Binding a nanobody to a bacterial nucleotidyltransferase domain

The nanobody covers a patch of a bacterial nucleotidyltransferase domain-containing protein where a helix lies beside a strand, mixing nonpolar side chains with acidic ones. The structures here are modeled, so read every binding outcome as a prediction, not a measurement.

Target sequence: MALEAPIDIDPRDWADVLRILREQMPGLEVWAFGSHARRAAKPYSDLDLALRTRQPLTLAQLASITDAFETSDLSIRVDVVDWAATSEAFRRIIERDRVVVQAAA

Starting nanobody: QVQLVESGGGLVQAGGSLRLSCAASGRLGSNPRFGWFRQAPGKEREFVAVVYWDSGSTDYAHSVKGRFTISRDNAKNTVYLQMNSLKPEDTAVYYCAVSFIIASGAPRIYWGQGTQVTVSS

Modelled complex:
Amino acid sequence: MALEAPIDIDPRDWADVLRILREQMPGLEVWAFGSHARRAAKPYSDLDLALRTRQPLTLAQLASITDAFETSDLSIRVDVVDWAATSEAFRRIIERDRVVVQAAA
Amino acid sequence: QVQLVESGGGLVQAGGSLRLSCAASGRLGSNPRFGWFRQAPGKEREFVAVVYWDSGSTDYAHSVKGRFTISRDNAKNTVYLQMNSLKPEDTAVYYCAVSFIIASGAPRIYWGQGTQVTVSS
């Protein structure tokens, strides 16, 4: 059972998100942003995650993490953003509301 | 919305060759990459090959390097997978995929429906 989440999310979903991130992106800093990070999520809001990559994800890596979230028992959809591939303008949007959900190792 | 249609699968004897095609329609975002993945019964879907649309750079899974070649035809929005020296372990459903960056900066990946390749001994 995961500890209390730093964002607005069902605890069972939170445990699954942490497991997937640990398996798929071990040691990578990951931020939440958007409505869940602002604690303004509606019941069906997607969870927005920024993967703090230093190099763009390979196609294999992108397929793997999106498949892991899509095949999970999560009650919500998860959108991932590849930080290394993201524009400066969108990075500023993410930074405004960000909450760290997986610390760098 | 992007749509991908695979073709060219079939039954072939070991040592034979097949050429798969993947025709893309719809609007691509920035930095498109086209790839092939495959999934054998009871196994996870695995990466096979990728081509970076703009540069033409390619990469391959170790298990297919030297036997498979990915290529592109920019005018037709089509990618190909030439599969030579086929082995029974290459038997799988082959999926075309494309990824690109949409206006928000988010990566997206889209999948075709798959085409069956069966390699008999």

Numbering runs sequentially along each chain, not by an antibody scheme. At the start, the binder's F37, F47, V50, I109 and W111 cover target L59, A60 and A63, while its CDR3 loop reaches the strand at target D79 to D82. Each round makes replacements in the baseline, the best binder so far, which changes only where stated.

Q: Binder R33, in CDR1, hydrogen-bonds to the backbone of target L57 and rests against L59. Is R33H predicted to strengthen or weaken binding?

A: It is predicted to weaken it. Histidine only grazes target L59, which binder I109 now contacts. The shorter side chain probably cannot reach the backbone that arginine bonds to.

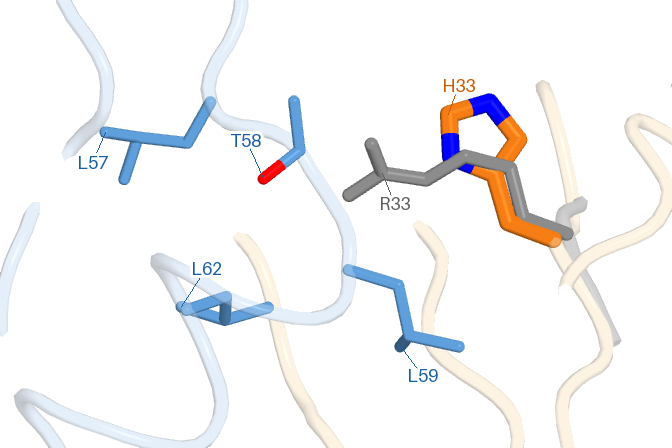
R33H, with the old side chain gray, the new one orange, and target L57, T58, L59 and L62 blue. Throughout, dashed lines are the polar contacts of just the one model drawn; only those that persist from model to model count as bonds in the text.

Q: Binder F34, in CDR1, brushes target L59. How would F34M change the interaction?

A: It likely wouldn't change predicted binding. Methionine makes no steady target contact, but there seems little to lose here.

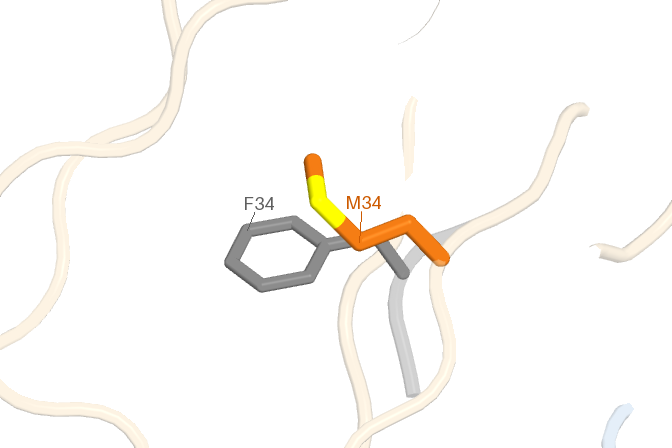
F34M, with no target residue close enough to draw.

Q: Binder R33 bonds to target L57, and binder G105, in CDR3, skims target V81, A85, T86 and F90. How does R33H with G105L look for binding?

A: Very poor; predicted binding deteriorates sharply. Histidine again loses the bond, and leucine presses against target F90. The pair fares worse than R33H alone, suggesting that bulk at binder position 105 adds a cost.

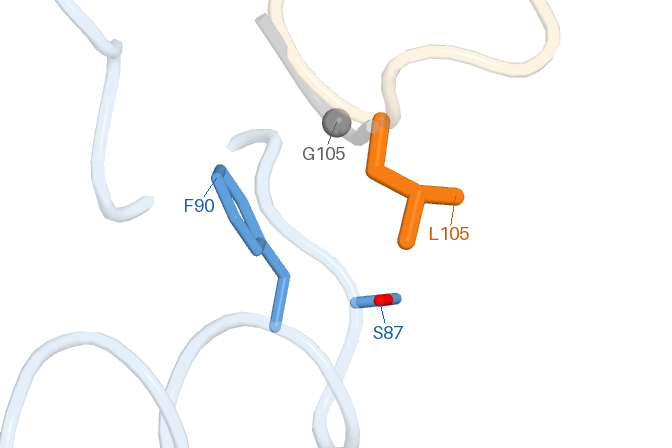
G105L beside target S87 and F90.

Q: Binder G29, in CDR1, has no steady target contact, while binder P107, in CDR3, lies against target L62, V81 and D82. Does G29P with P107A strengthen binding?

A: Yes, predicted binding strengthens, and the pair enters the baseline. Binder P29 stays off the target. Binder A107 keeps target L62 and forms a backbone-to-backbone hydrogen bond with V80, while binder A106 gains contact with target D79. Alanine has the backbone NH that proline lacks, a plausible explanation, though neither replacement is tested alone.

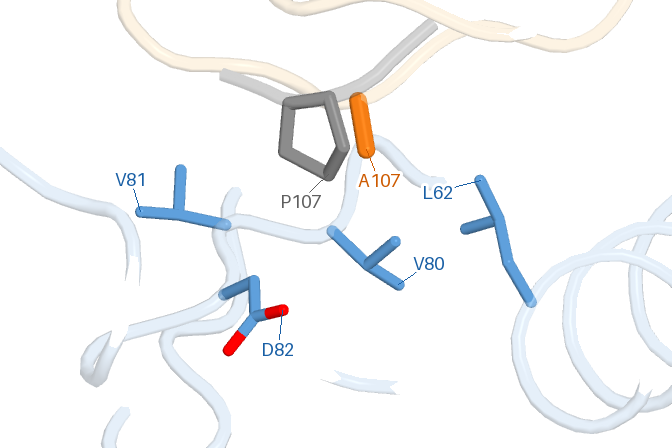
P107A with target L62, V80, V81 and D82.

Q: Binder R108, in CDR3, forms a salt bridge with target D79. Is R108D predicted to strengthen or weaken binding?

A: It is predicted to weaken it. Aspartate loses the bridge and only brushes target L62. A negative charge is probably unwelcome near target D79.

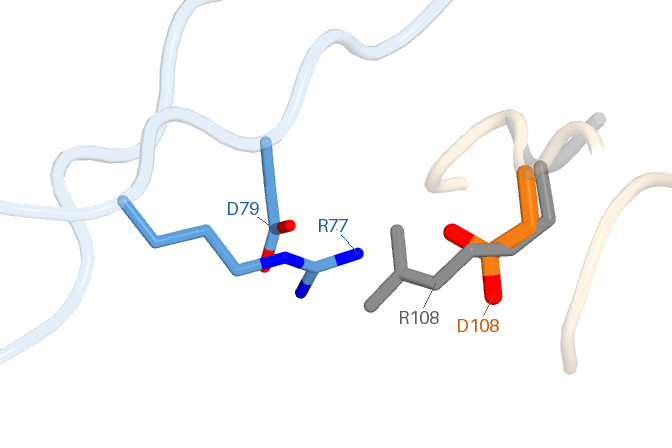
R108D with target R77 and D79.

Q: Binder A106, in CDR3, touches target D79. How would A106F change the interaction?

A: It would strengthen it, by prediction, and A106F joins the baseline. The ring reaches target F33, D48, D79, V80, V81 and F90, apparently filling space that alanine leaves empty.

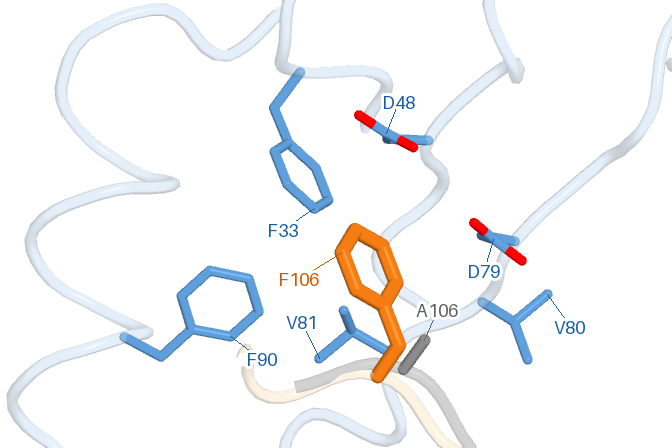
A106F among target F33, D48, D79, V80, V81 and F90.

Q: Neither binder P29 nor binder I102, in CDR3, steadily touches the target. How does P29G with I102T look for binding?

A: Promising: predicted binding improves, and both are carried forward, restoring the original glycine. Neither new residue makes steady contact, so the contacts do not explain the gain.

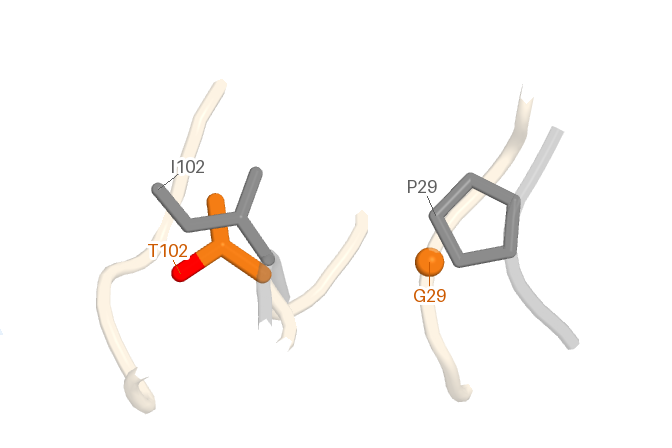
P29G and I102T, with no target residue near enough to draw.

Q: Binder F106 nestles among target F33, D48, D79, V81 and F90, and binder R108 pairs with target D79. Does F106L with R108Y strengthen binding?

A: No, predicted binding gets much weaker. Leucine keeps only target D79 and V81, and tyrosine merely grazes L62 and D79. Binder S104 gains target F90, but binder R33 loses target L59 and binder G105 loses a backbone hydrogen bond to target T86. Giving up both the ring's contacts and the salt bridge likely explains the drop.

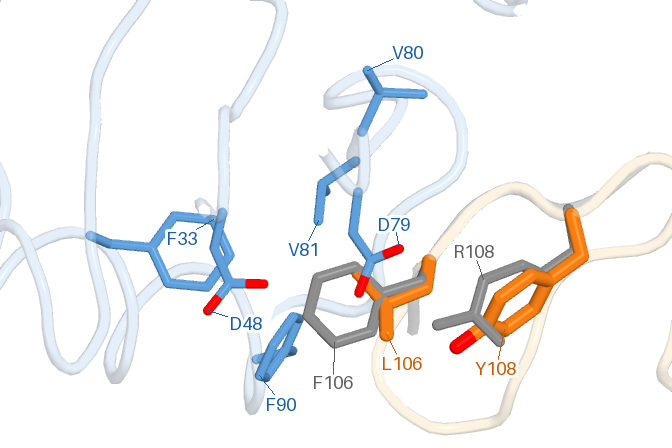
F106L and R108Y with target F33, D48, D79, V80, V81 and F90.

Q: Binder R33 holds target L57 and L59, and the backbone of binder G105 bonds to target T86. Is R33Y with G105E predicted to strengthen or weaken binding?

A: It is predicted to weaken it. Tyrosine keeps target L59, joined by binder I109, but loses the hydrogen bond. Glutamate trades target T86 for bonds to S87 and contact with F90, which binder F106 loses. The new contacts may not repay those displaced.

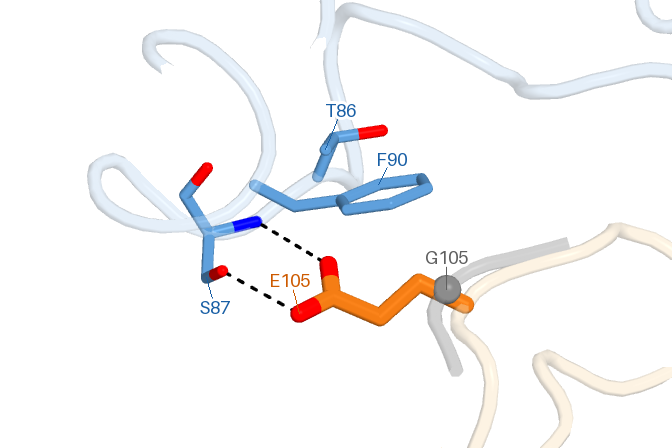
G105E with target T86, S87 and F90.

Q: Binder S104, in CDR3, lightly touches target F90. How would S104R change the interaction?

A: It likely wouldn't, as predicted binding holds about level. Arginine touches target F90 just as lightly, suggesting a peripheral position.

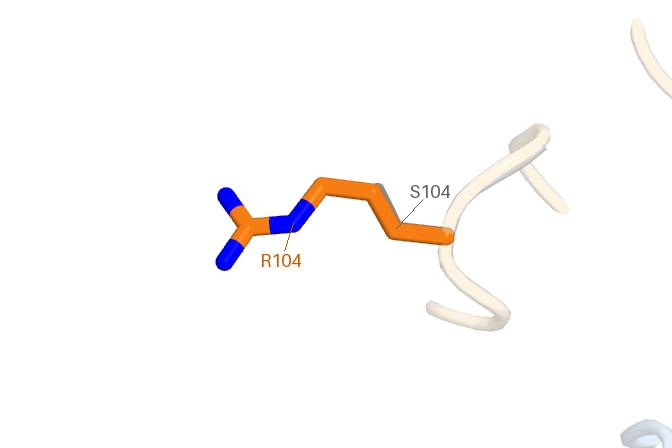
S104R, with no target residue close enough to show.

Q: Binder R108 pairs with target D79, and its neighbor I109 rests on target A63 and T66. How does R108G with I109K look for binding?

A: Very poor; predicted binding falls steeply. The variant cannot be placed reliably on the target, so its contacts are unknown. Removing a salt bridge and putting charge against a largely nonpolar patch could both contribute.

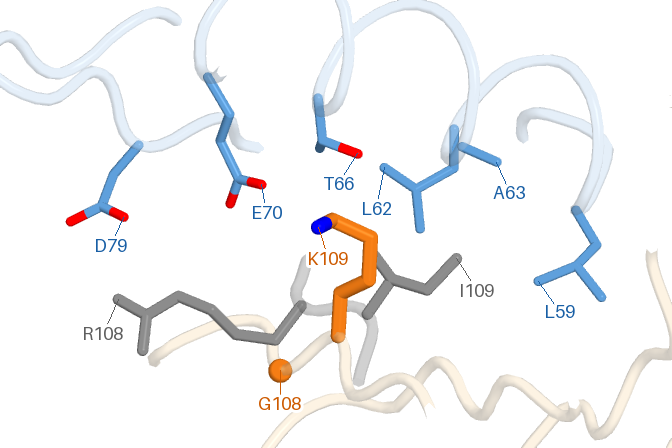
R108G and I109K laid onto the earlier design's pose, with target L59, L62, A63, T66, E70 and D79.

Q: Binder F34 has only glancing contact with target L59. Does F34Y strengthen binding?

A: No, predicted binding stays about the same. Tyrosine keeps that faint contact, and its hydroxyl apparently finds no partner on the target.

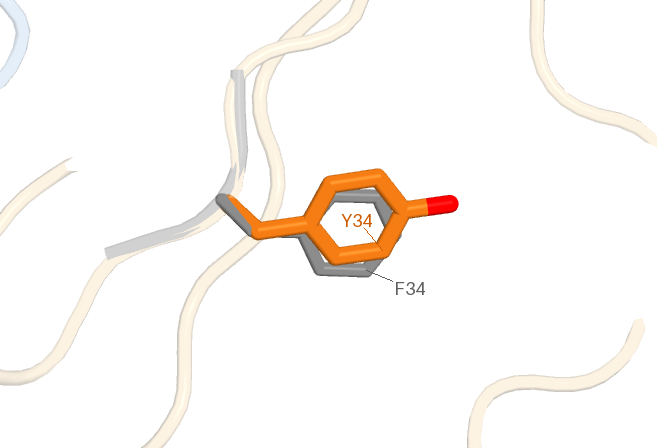
F34Y, with no target residue near enough to show.

Q: Binder A107 touches target L62 and bonds to the backbone of V80. Is A107N predicted to strengthen or weaken binding?

A: It is predicted to weaken it. Asparagine keeps both contacts and adds a hydrogen bond to the backbone of target D82, but binder G105 loses its bond to target T86. The larger side chain may shift the loop.

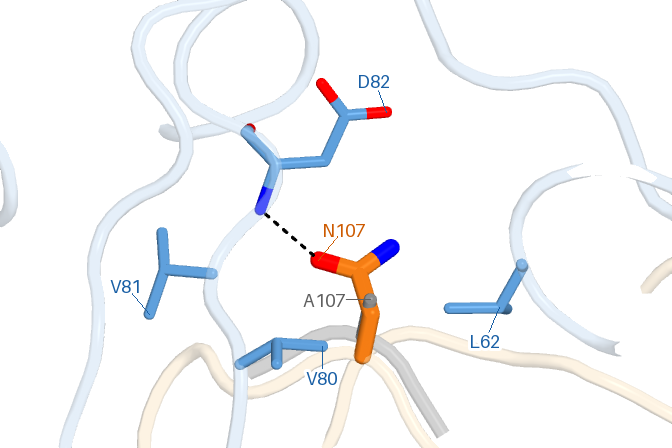
A107N with target L62, V80, V81 and D82.

Q: Binder S99, in CDR3, skims target L59 and L62. How would S99R change the interaction?

A: It would be expected to weaken it. Arginine settles against target L62, but binder R33 loses target L59 and binder I101 loses target A85. The long side chain probably crowds its neighbors.

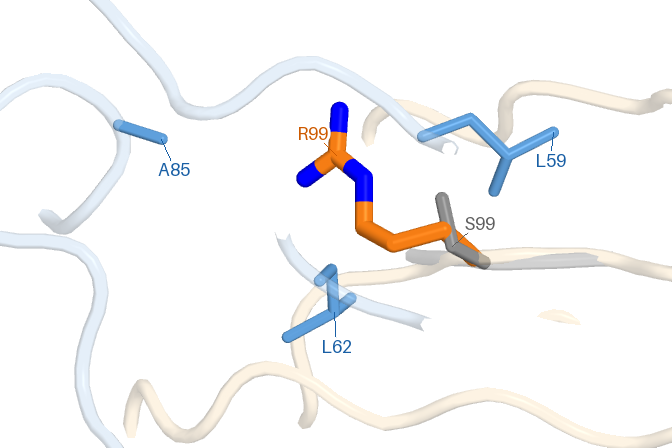
S99R with target L59, L62 and A85.

Q: Binder G35, in CDR1, grazes target L59, and binder I101, in CDR3, rests on target A85. How does G35L with I101W look for binding?

A: Very poor; predicted binding is far weaker, and no dependable bound arrangement emerges. Both replacements add bulk, so crowding at either site is possible.

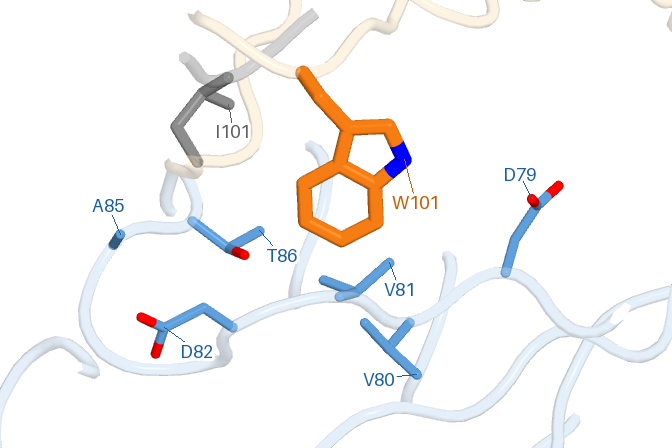
I101W with target D79 to D82, A85 and T86.

Q: Binder I101 contacts target A85, and binder G105 bonds to target T86. Does I101L with G105A strengthen binding?

A: No, predicted binding gets weaker. Leucine retains target A85, but alanine loses the bond and meets target F90, which binder F106 gives up. Even a small side chain at binder position 105 may intrude, though leucine could share the blame.

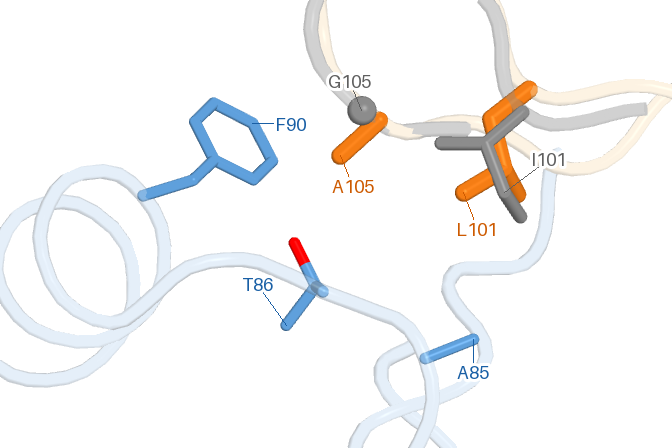
I101L and G105A with target A85, T86 and F90.

Q: Binder N31, in CDR1, brushes target A85, and binder R33 holds target L57 and L59. Is N31F with R33W predicted to strengthen or weaken binding?

A: It is predicted to weaken it greatly. The modeled complex is too uncertain to show contacts. The large rings may fit poorly, and arginine's hydrogen bond is presumably lost.

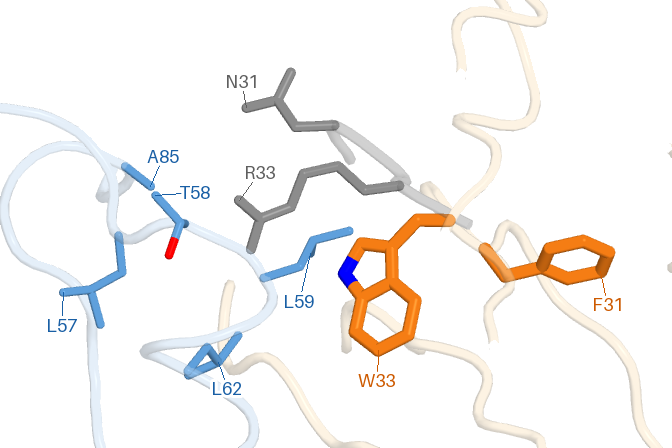
N31F and R33W with target L57, T58, L59, L62 and A85.

Q: Binder N31 grazes target A85, and binder V50, in CDR2, lies against target L59. How would N31R with V50L change the interaction?

A: Predicted binding would stay about the same. Arginine rests on target A85 and bonds to its backbone, and leucine keeps target L59, but binder F47 loses target A60. The gain and loss may cancel.

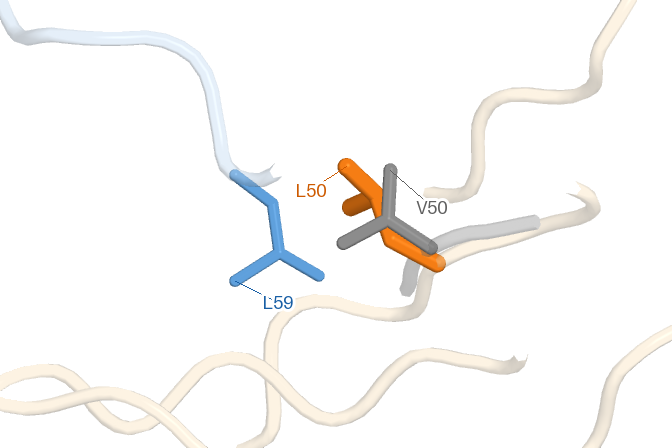
V50L beside target L59.

Q: Binder F106 spans target F33, D48, D79, V81 and F90, and binder A107 meets target L62 and V80. How does F106A with A107F look for binding?

A: Poor; predicted binding deteriorates. Alanine keeps only target D79. Binder F107 retains the backbone bond and contacts target L62, V80, V81, D82 and A85, yet binder R33, I101 and G105 lose target L59, A85 and T86, respectively. Binder R108 also nears the like-charged target R77. The ring seems better placed at position 106.

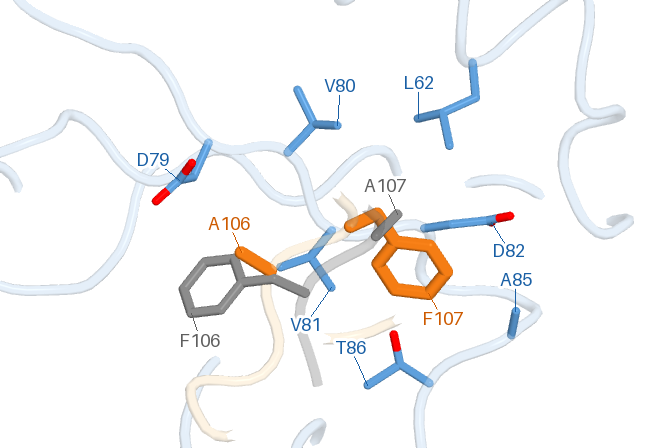
F106A and A107F with target L62, D79 to D82, A85 and T86.

The best design is the baseline from the seventh round, which differs from the start by I102T, A106F and P107A. It is predicted to bind far better than the start, and its interface is modeled with confidence.

Final nanobody: QVQLVESGGGLVQAGGSLRLSCAASGRLGSNPRFGWFRQAPGKEREFVAVVYWDSGSTDYAHSVKGRFTISRDNAKNTVYLQMNSLKPEDTAVYYCAVSFITASGFARIYWGQGTQVTVSS

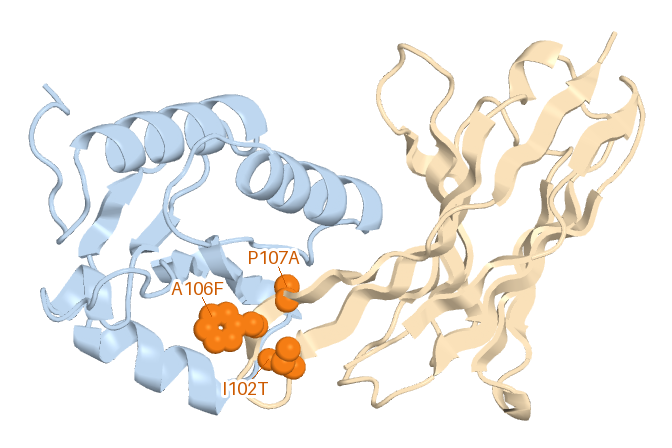
The whole final complex, with the target pale blue, the binder pale orange, and side chains that differ from the start as orange spheres.

The predictions favor a CDR3 fitted closely to the target's strand. That means an aromatic ring at binder 106 reaching target F33, V81 and F90, a small residue at binder 107 with its backbone NH free for target V80, and arginine at binder 108 facing target D79. They also favor binder R33 for the backbone of target L57 and, on evidence from paired replacements, glycine at binder 105 and aliphatic side chains at 101 and 109. Binder T102 accompanies a gain that remains unexplained.

On the helix, binder F37, F47, V50 and W111 supply nonpolar cover and binder R45 pairs with target D67, though none is tested alone. Binder positions 34 and 104 tolerate the replacements tried. The predictions argue against giving up binder R33 or R108, adding bulk at 99, 105 or 107, and gaining a new contact at the cost of those its neighbors already make.